The target is a DUF7448 domain-containing protein from Macrococcus.

Target sequence: MERYITVNKEVFVSDEYIKADKGDYVLNVSDLNETDGFTQFVLLFDGEQYCCEDANVNIIGDNPFNKSLFVSGIKIESLDNYETEDGWGLDSGGAMKVTLITPGDIYVIIFYNAHNGYYSHSIEMEHLENGEISFKYNDCI

Starting antibody Fv, each chain numbered sequentially from its first residue: VH: EVQLQQSGAELVRPGASVKLSCTASGFTITDHNMHWVKQRPEQGLEWIGRIDPYDGDTRYAPKFQDKATITADTSSNTAYLQLSSLTSEDTAVYYCTRSQRKPGNFLQYWGQGTTLTVSS VL: DIQMTQTTSSLSASLGDRVTISCRASQDVGDEFNWYQQKPDGTVKLLIYYLPFRFSGVPSRFSGSGSGTDYSLTISNLEQEDIATYFCQQGEKLPLTFGGGTKVEIK

Predicted complex (target, then binder):
Amino acid sequence: MERYITVNKEVFVSDEYIKADKGDYVLNVSDLNETDGFTQFVLLFDGEQYCCEDANVNIIGDNPFNKSLFVSGIKIESLDNYETEDGWGLDSGGAMKVTLITPGDIYVIIFYNAHNGYYSHSIEMEHLENGEISFKYNDCI
Amino acid sequence: EVQLQQSGAELVRPGASVKLSCTASGFTITDHNMHWVKQRPEQGLEWIGRIDPYDGDTRYAPKFQDKATITADTSSNTAYLQLSSLTSEDTAVYYCTRSQRKPGNFLQYWGQGTTLTVSS
Amino acid sequence: DIQMTQTTSSLSASLGDRVTISCRASQDVGDEFNWYQQKPDGTVKLLIYYLPFRFSGVPSRFSGSGSGTDYSLTISNLEQEDIATYFCQQGEKLPLTFGGGTKVEIK
């Protein structure tokens, strides 16, 4: 899966969302002005740990959370393989890479499950454009 | 304002060594990677290598592994390119440029370039 | 190493024209594809990065597109200040590599 979302607005990047379940990892990118086009992008990743799993999030480089940024766009892509800095790859799990692109820097957030496929973890994404759903994605990794 | 100020033009003889400098203002070099790029008119742009001044890690293009040494002085906010055993093939304009430390290999801001002439 | 090929070394166009510059990578480089402008005085600026995004301060008449191995830079309304040489660059794998450049001139 691969998706681009045009933003070109100042947004607030939060790790909180009122509709998130306890234990969810959250990426919430919101346009506080709601003028034209982009309104909000929310990603919810089930972080509840079962035996022998590692469902987690990795921030590559600078942390974009809990600040305002001018975001040009958001790229979302599934990864079949992802290696941690220690060189450990994914077994039967998966990863979702989200890239926030600004006029200056990029910010990369990776949601992953590093272990077996016995316990799937839901990942849900929704993009609102002018208050209407323009993109919705549901899967398990 | 982000700026990269490079040292002035150099005229050197074959076999010598030279050390070019690049002083950053508007940011701290330990927060970025510092790269060097060579330009000859007939060969375009060639990436030499980069340094991560935070931990001193360096990476070089294979072609420059035995030619170039990239260093940084964090106290002066300056990156350096040393070229050894100079030949006429080293005559070029050399640019310093920066990227983010971790994600991305796009070269955000460039210095003005330093002309190196190797002449007998 | 990933080879970056700009087969057009020079092109001429009139002010106001739509200009397209092509670049081919020897393999898929994903989003790690960038465009630079080098003015005649040697000044180099990042224009387009992480396909198709404009870097800070870049006019909206510049746009990038492409997929797989074929990429292009478009100038929608050529202006005098756009006379420059344009380089593509991949950042997917080290060593970083550039195309040979495409010089844009006014007819």

The structures and the binding outcomes described here were all computed by a predictive model; none was measured in the laboratory.

The first mutant combined heavy-chain R101->E in CDR-H3 with light-chain P52->F and R54->Q in CDR-L2. In the starting design, heavy-chain R101 and light-chain P52 had no steady contact with the target, and light-chain R54 only grazed the target's P103. Binding to the target was examined for this triple mutant, and the predicted result was a gain over the starting design. Light-chain F52 now rested against the target's Y4, while E101 still touched nothing steadily and Q54 still only grazed P103. The new contact between aromatic rings probably helped, though the three substitutions were not separated. All three were carried forward into the baseline.

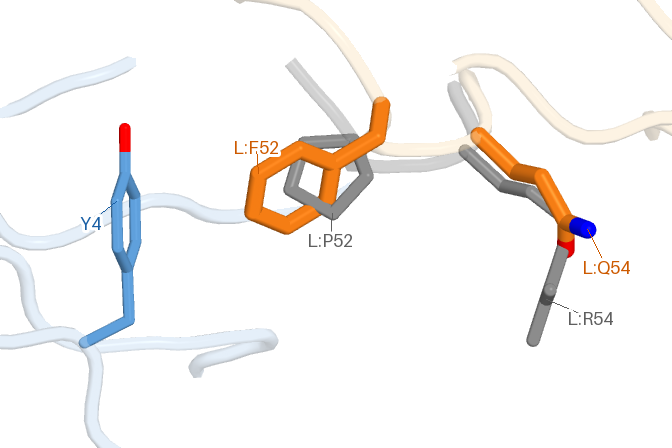
Light-chain P52->F and R54->Q near the target's Y4, with the old side chains in gray, the new ones in orange and the target's residues in blue. Throughout, dashed lines are the polar contacts of just the one model drawn; the text goes by what most predictions agree on, which may be fewer bonds.

The second mutant carried heavy-chain Q100->R in CDR-H3 and light-chain F52->M and F53->Y in CDR-L2. Heavy-chain Q100 lay against the target's D105 and I106 and hydrogen-bonded to the backbone of I106. Light-chain F52 met Y4, and F53 covered Y4, S72, G73 and I101. With these substitutions on the binder, predicted binding was far down against the baseline. None of the new side chains could be placed reliably, so the contacts cannot say which one did the harm; the larger, charged R may have fitted poorly where Q100 had sat. The baseline stayed as it was.

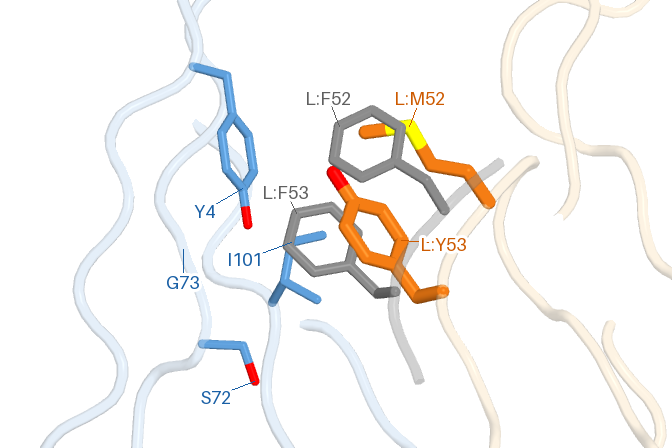
Light-chain F52->M and F53->Y, shown with Y4, S72, G73 and I101 of the target.

Next came heavy-chain Q100->S with heavy-chain G104->A, both in CDR-H3. Q100 made the D105 and I106 contacts already described, and G104 of the binder only brushed the target's I106. Judged against the baseline, the pair conferred about the same predicted binding. S100 kept D105 but lost I106, whereas A104 now sat firmly against I106. That added nonpolar contact may have offset the loss. Nearby, heavy-chain Q108 exchanged its hydrogen bond to D105 for one to the backbone of the target's P103. The baseline was kept.

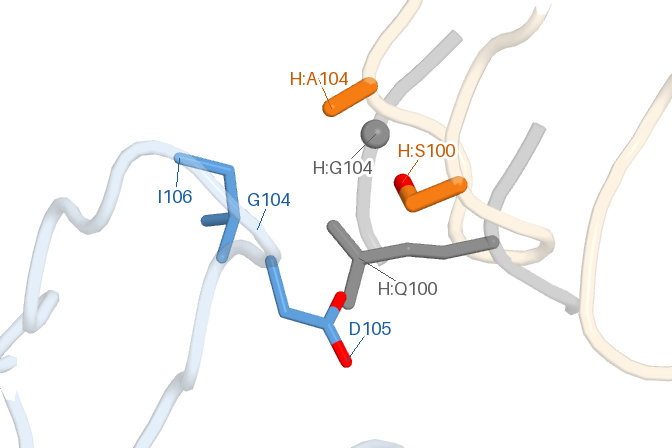
Heavy-chain Q100->S and G104->A beside the target's G104, D105 and I106.

Another mutant paired heavy-chain K102->L in CDR-H3 with light-chain D31->E in CDR-L1. K102 had only light contact with the target's I60, G61 and D62. D31 was busier: it hydrogen-bonded to Y4 and formed a salt bridge with K75, despite lying near the like-charged E77. With both substitutions, the overall complex was predicted to be far more loosely bound. Neither new side chain had a dependable position. E keeps the negative charge but is longer than D, which may have upset a close fit around K75; the loss of the positive charge at 102 could also have contributed. The baseline did not change.

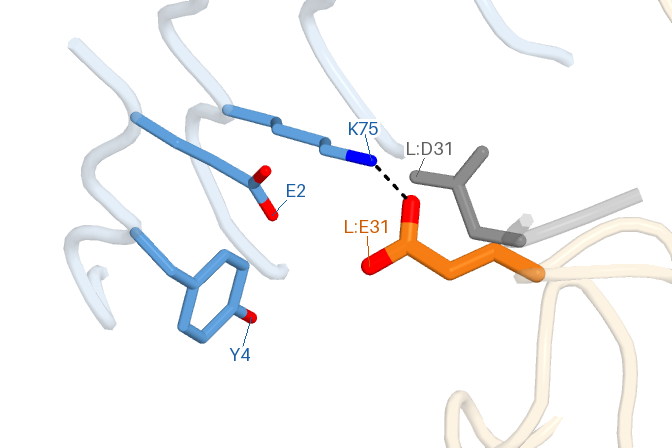
Light-chain D31->E near the target's E2, Y4 and K75.

Heavy-chain F106->Y in CDR-H3 was then combined with light-chain F53->L in CDR-L2. F106 lay against the target's I106, and F53 covered Y4, S72, G73 and I101. Against the target, this mutant was predicted to perform far worse than the baseline. Both replacements were modelled too uncertainly to interpret. L is still nonpolar, and Y still has an aromatic ring, so simple chemistry does not account for so large a fall. The baseline was retained.

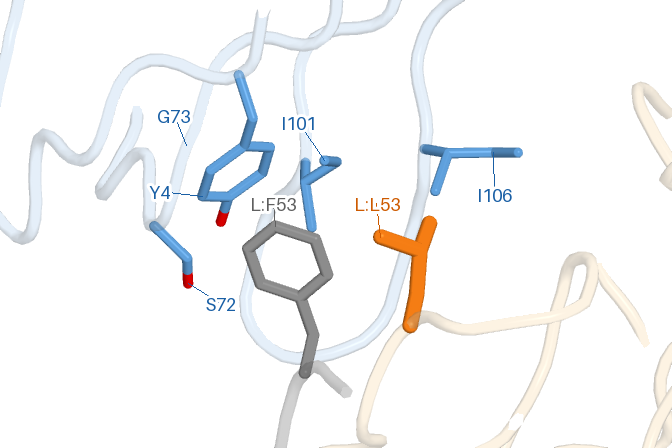
Light-chain F53->L with the target's Y4, S72, G73, I101 and I106.

A triple mutant brought together heavy-chain Q100->K and P103->R, both in CDR-H3, and light-chain Y50->F in CDR-L2. Q100 held D105 and I106 as before, heavy-chain P103 lay on the target's I106 and V108, and light-chain Y50 touched T99, I101 and I106. Predicted binding to the target was examined for the combination, and the result was a large loss relative to the baseline. No new side chain settled into a trustworthy position. A likely contributor is R103, which would set a positive charge against a nonpolar patch, but the trial did not isolate it. The baseline remained in place.

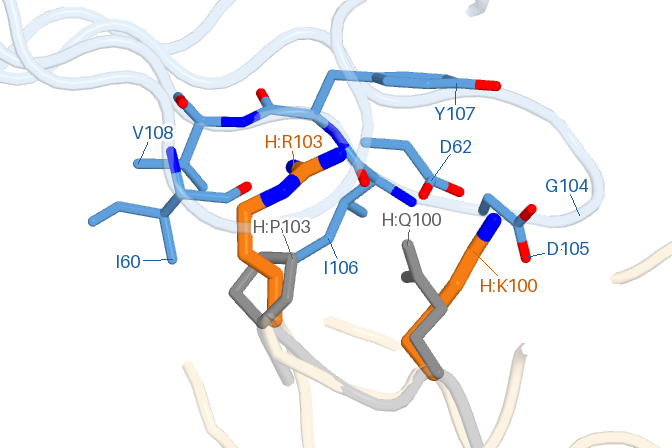
Heavy-chain Q100->K and P103->R, laid onto the earlier design's pose, with the target's I60, D62, G104, D105, I106, Y107 and V108.

Position 103 was tested again as heavy-chain P103->V, together with heavy-chain F106->Y. The original P103 touched the target's I106 and V108, and F106 touched I106. With P103->V and F106->Y on the binder, predicted binding was about flat against the baseline. V103 met I60 as well as I106 and V108, while Y106 stayed against I106 and added a hydrogen bond to its backbone. The parity plausibly reflects one nonpolar side chain replacing another and one aromatic ring replacing another. The baseline was left unchanged.

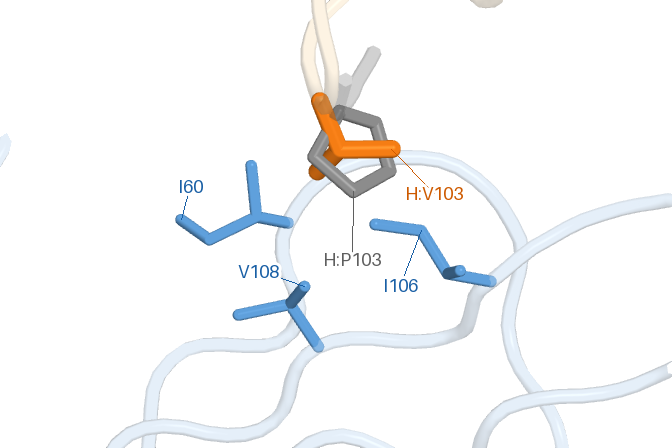
Heavy-chain P103->V against I60, I106 and V108 of the target.

The following mutant joined heavy-chain D57->E in CDR-H2 to light-chain S56->W in CDR-L2. D57 had no steady contact with the target. S56 touched the target's P103 and shared a backbone-to-backbone hydrogen bond with it. Judged against the baseline, the pair conferred improved predicted binding. E57 remained without a steady contact, but W56 kept the backbone bond and spread over both P103 and G104 of the target. Its larger aromatic surface is the likelier source of the gain, although D57->E was not tested apart. Both substitutions joined the baseline.

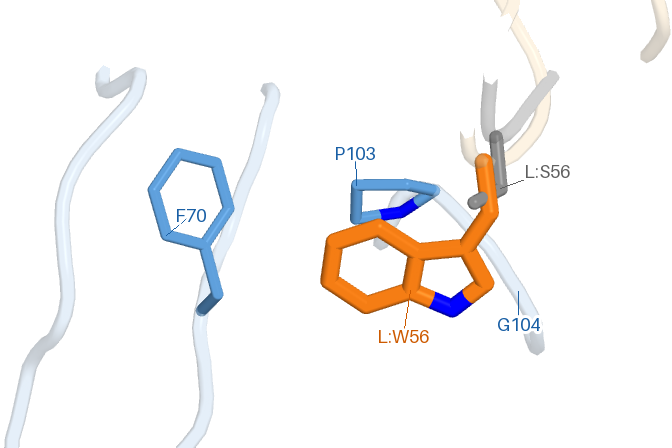
Light-chain S56->W alongside the target's F70, P103 and G104.

From this new baseline, light-chain F53->Y was combined with light-chain W56->I. F53 now touched the target's S72 and I101, and W56 covered P103 and G104. With both substitutions, the overall complex was predicted to be more loosely bound. Y53 held the same two contacts as F53. I56 kept the backbone bond and P103 but lost G104, so the smaller, non-aromatic side chain at 56 is the more visible weakness. The baseline stood.

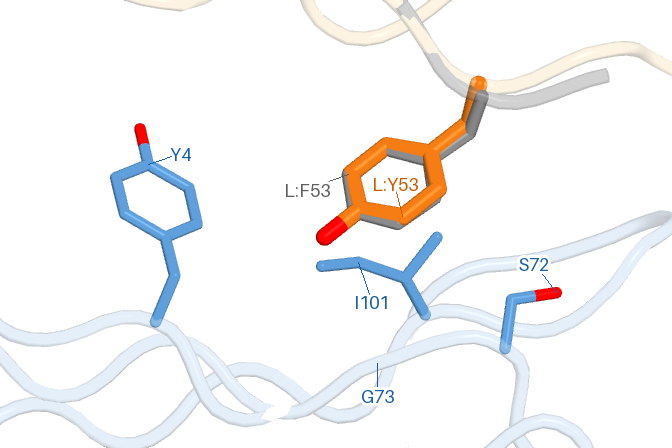
Light-chain F53->Y with the target's Y4, S72, G73 and I101.

Heavy-chain G104->Y in CDR-H3 was paired with light-chain D31->N in CDR-L1. Binder G104 only skimmed the target's I106, and D31 still bonded to Y4 and K75. Against the target, the mutant was predicted to perform far worse than the baseline. Neither replacement was placed with confidence. N has no charge and so cannot form the salt bridge with K75, a plausible part of the loss; the much bulkier Y104 may also have been hard to accommodate. The baseline was not updated.

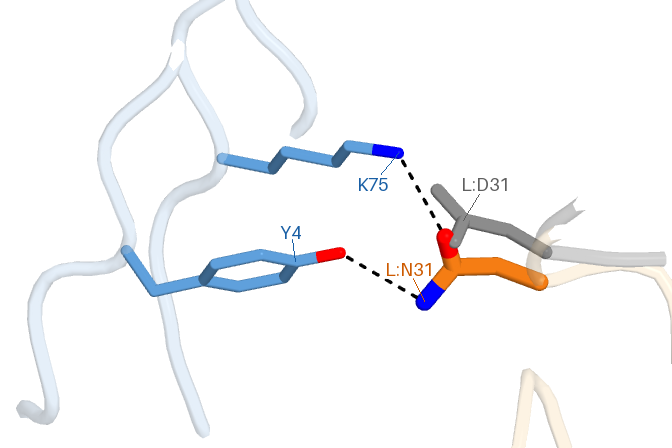
Light-chain D31->N with Y4 and K75 of the target.

Three positions changed in the next mutant: heavy-chain K102->H and F106->Q in CDR-H3, and light-chain Y49->V in the framework. K102 touched the target's I60; F106 lay on D105 and I106; Y49 met I101 and P103 and hydrogen-bonded to the backbone of T102. Predicted binding was examined for the trio, and the result was a loss relative to the baseline. H102 kept I60, but Q106 had only a faint contact with I106, and V49 only faint ones with I101 and T102. Heavy-chain P103 also lost I60 and V108. Giving up two aromatic side chains probably weakened the interface, with the shares of each unresolved. The baseline carried on.

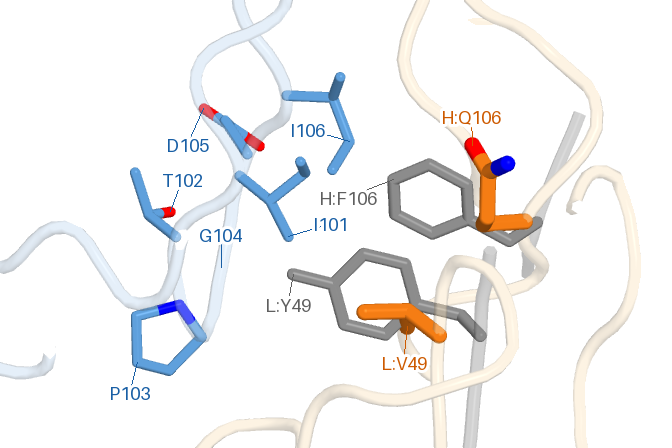
Heavy-chain F106->Q and light-chain Y49->V near the target's I101, T102, P103, G104, D105 and I106.

Heavy-chain G104->M was tried with light-chain F52->V. Binder G104 had its slight contact with the target's I106, and F52 lay against Y4. With these two substitutions on the binder, predicted binding was down against the baseline. Neither M104 nor V52 made a steady contact, and heavy-chain P103 again lost I60 and V108, although light-chain Y49 gained I106. V is smaller than F and has no ring, which probably explains the lost contact with Y4. The baseline was kept.

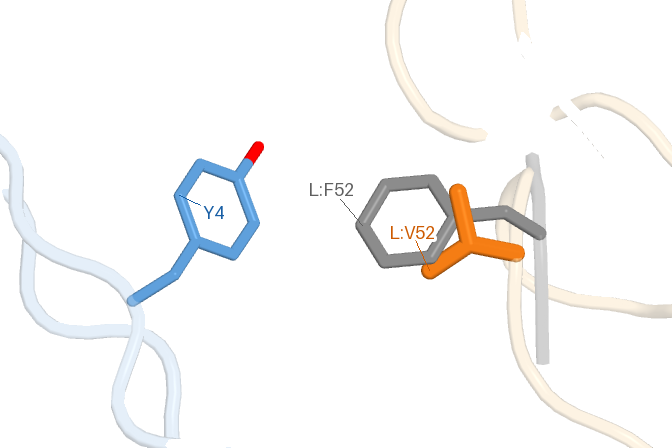
Light-chain F52->V beside the target's Y4.

A further mutant held light-chain Y49->T and F53->V. Y49 made the I101, P103 and T102 backbone contacts described above, and F53 touched S72 and I101. Judged against the baseline, the pair conferred about the same predicted binding. V53 kept both of its predecessor's contacts, but T49 only grazed I106, heavy-chain P103 lost I60 and V108, and light-chain D31 lost its hydrogen bond to Y4. The contacts do not explain why so much could be lost without a predicted penalty. The baseline was unchanged.

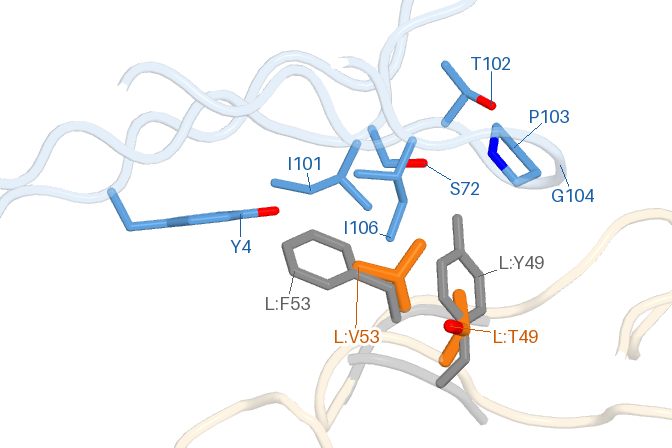
Light-chain Y49->T and F53->V with the target's Y4, S72, I101, T102, P103, G104 and I106.

Heavy-chain Q108->T in CDR-H3 was combined with light-chain F55->T in CDR-L2. Q108 hydrogen-bonded to D105 and to the backbone of the target's G104, while F55 lay across P103 and G104. With both substitutions, the overall complex was predicted to be far more loosely bound. T108 touched G104 but made neither hydrogen bond. T55 bonded to the backbone of P103 in place of the broader contact, and light-chain W56 lost its own backbone bond there. Trading an aromatic side chain for a small polar one, along with the lost Q108 bonds, probably loosened this edge. The baseline was not replaced.

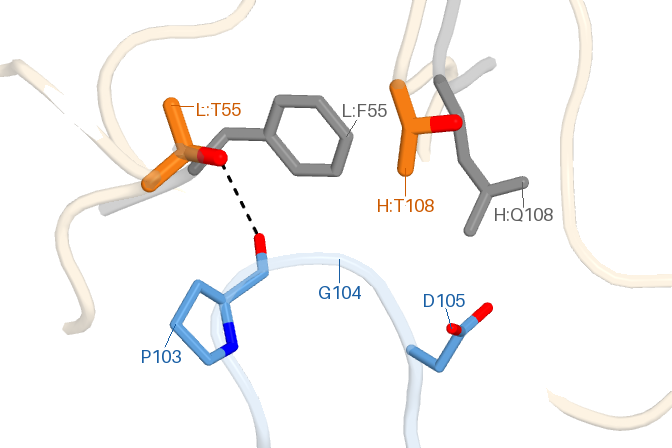
Heavy-chain Q108->T and light-chain F55->T around the target's P103, G104 and D105.

The best design overall was therefore the mutant that added heavy-chain D57->E and light-chain S56->W to heavy-chain R101->E and light-chain P52->F and R54->Q. It was predicted to bind far better than the starting design, with moderate confidence in its interface.

Final design: VH: EVQLQQSGAELVRPGASVKLSCTASGFTITDHNMHWVKQRPEQGLEWIGRIDPYDGETRYAPKFQDKATITADTSSNTAYLQLSSLTSEDTAVYYCTRSQEKPGNFLQYWGQGTTLTVSS VL: DIQMTQTTSSLSASLGDRVTISCRASQDVGDEFNWYQQKPDGTVKLLIYYLFFQFWGVPSRFSGSGSGTDYSLTISNLEQEDIATYFCQQGEKLPLTFGGGTKVEIK

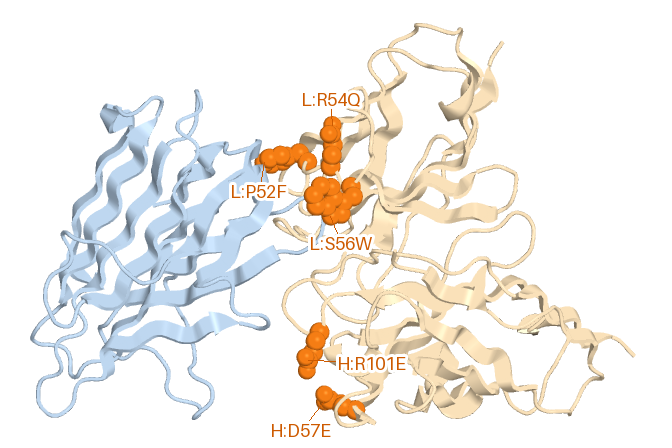
The whole final complex, with the target in pale blue, the binder in pale orange and the side chains that differ from the start as orange spheres.

For this target, the predictions favor a light chain that sets aromatic side chains along Y4 and the P103-G104 loop: F at 52, F at 55 and W at 56. They also favor D at light-chain 31, facing K75; both E and N there appeared in mutants that fell far, though always with a second substitution. Light-chain 53 looks more forgiving, since Y and V both kept the contacts with S72 and I101, yet L appeared in a large loss. Light-chain Y49 makes good contacts, but its importance is unsettled: T was tolerated in one pair, while V appeared in a weaker trio.

On the heavy chain, position 103 suits a compact nonpolar residue, P or V, against I60, I106 and V108. Position 106 suits an aromatic one, F or Y, against I106. Q at 108 offers hydrogen bonds to D105 and the backbone of G104, and Q at 100 reaches D105 and I106, with S an acceptable substitute when A replaced G at 104. The predictions advise caution with R or K at 100, R at 103 and large side chains at 104, all of which appeared only in losing combinations. K102 is best left alone until its substitutions are tested singly.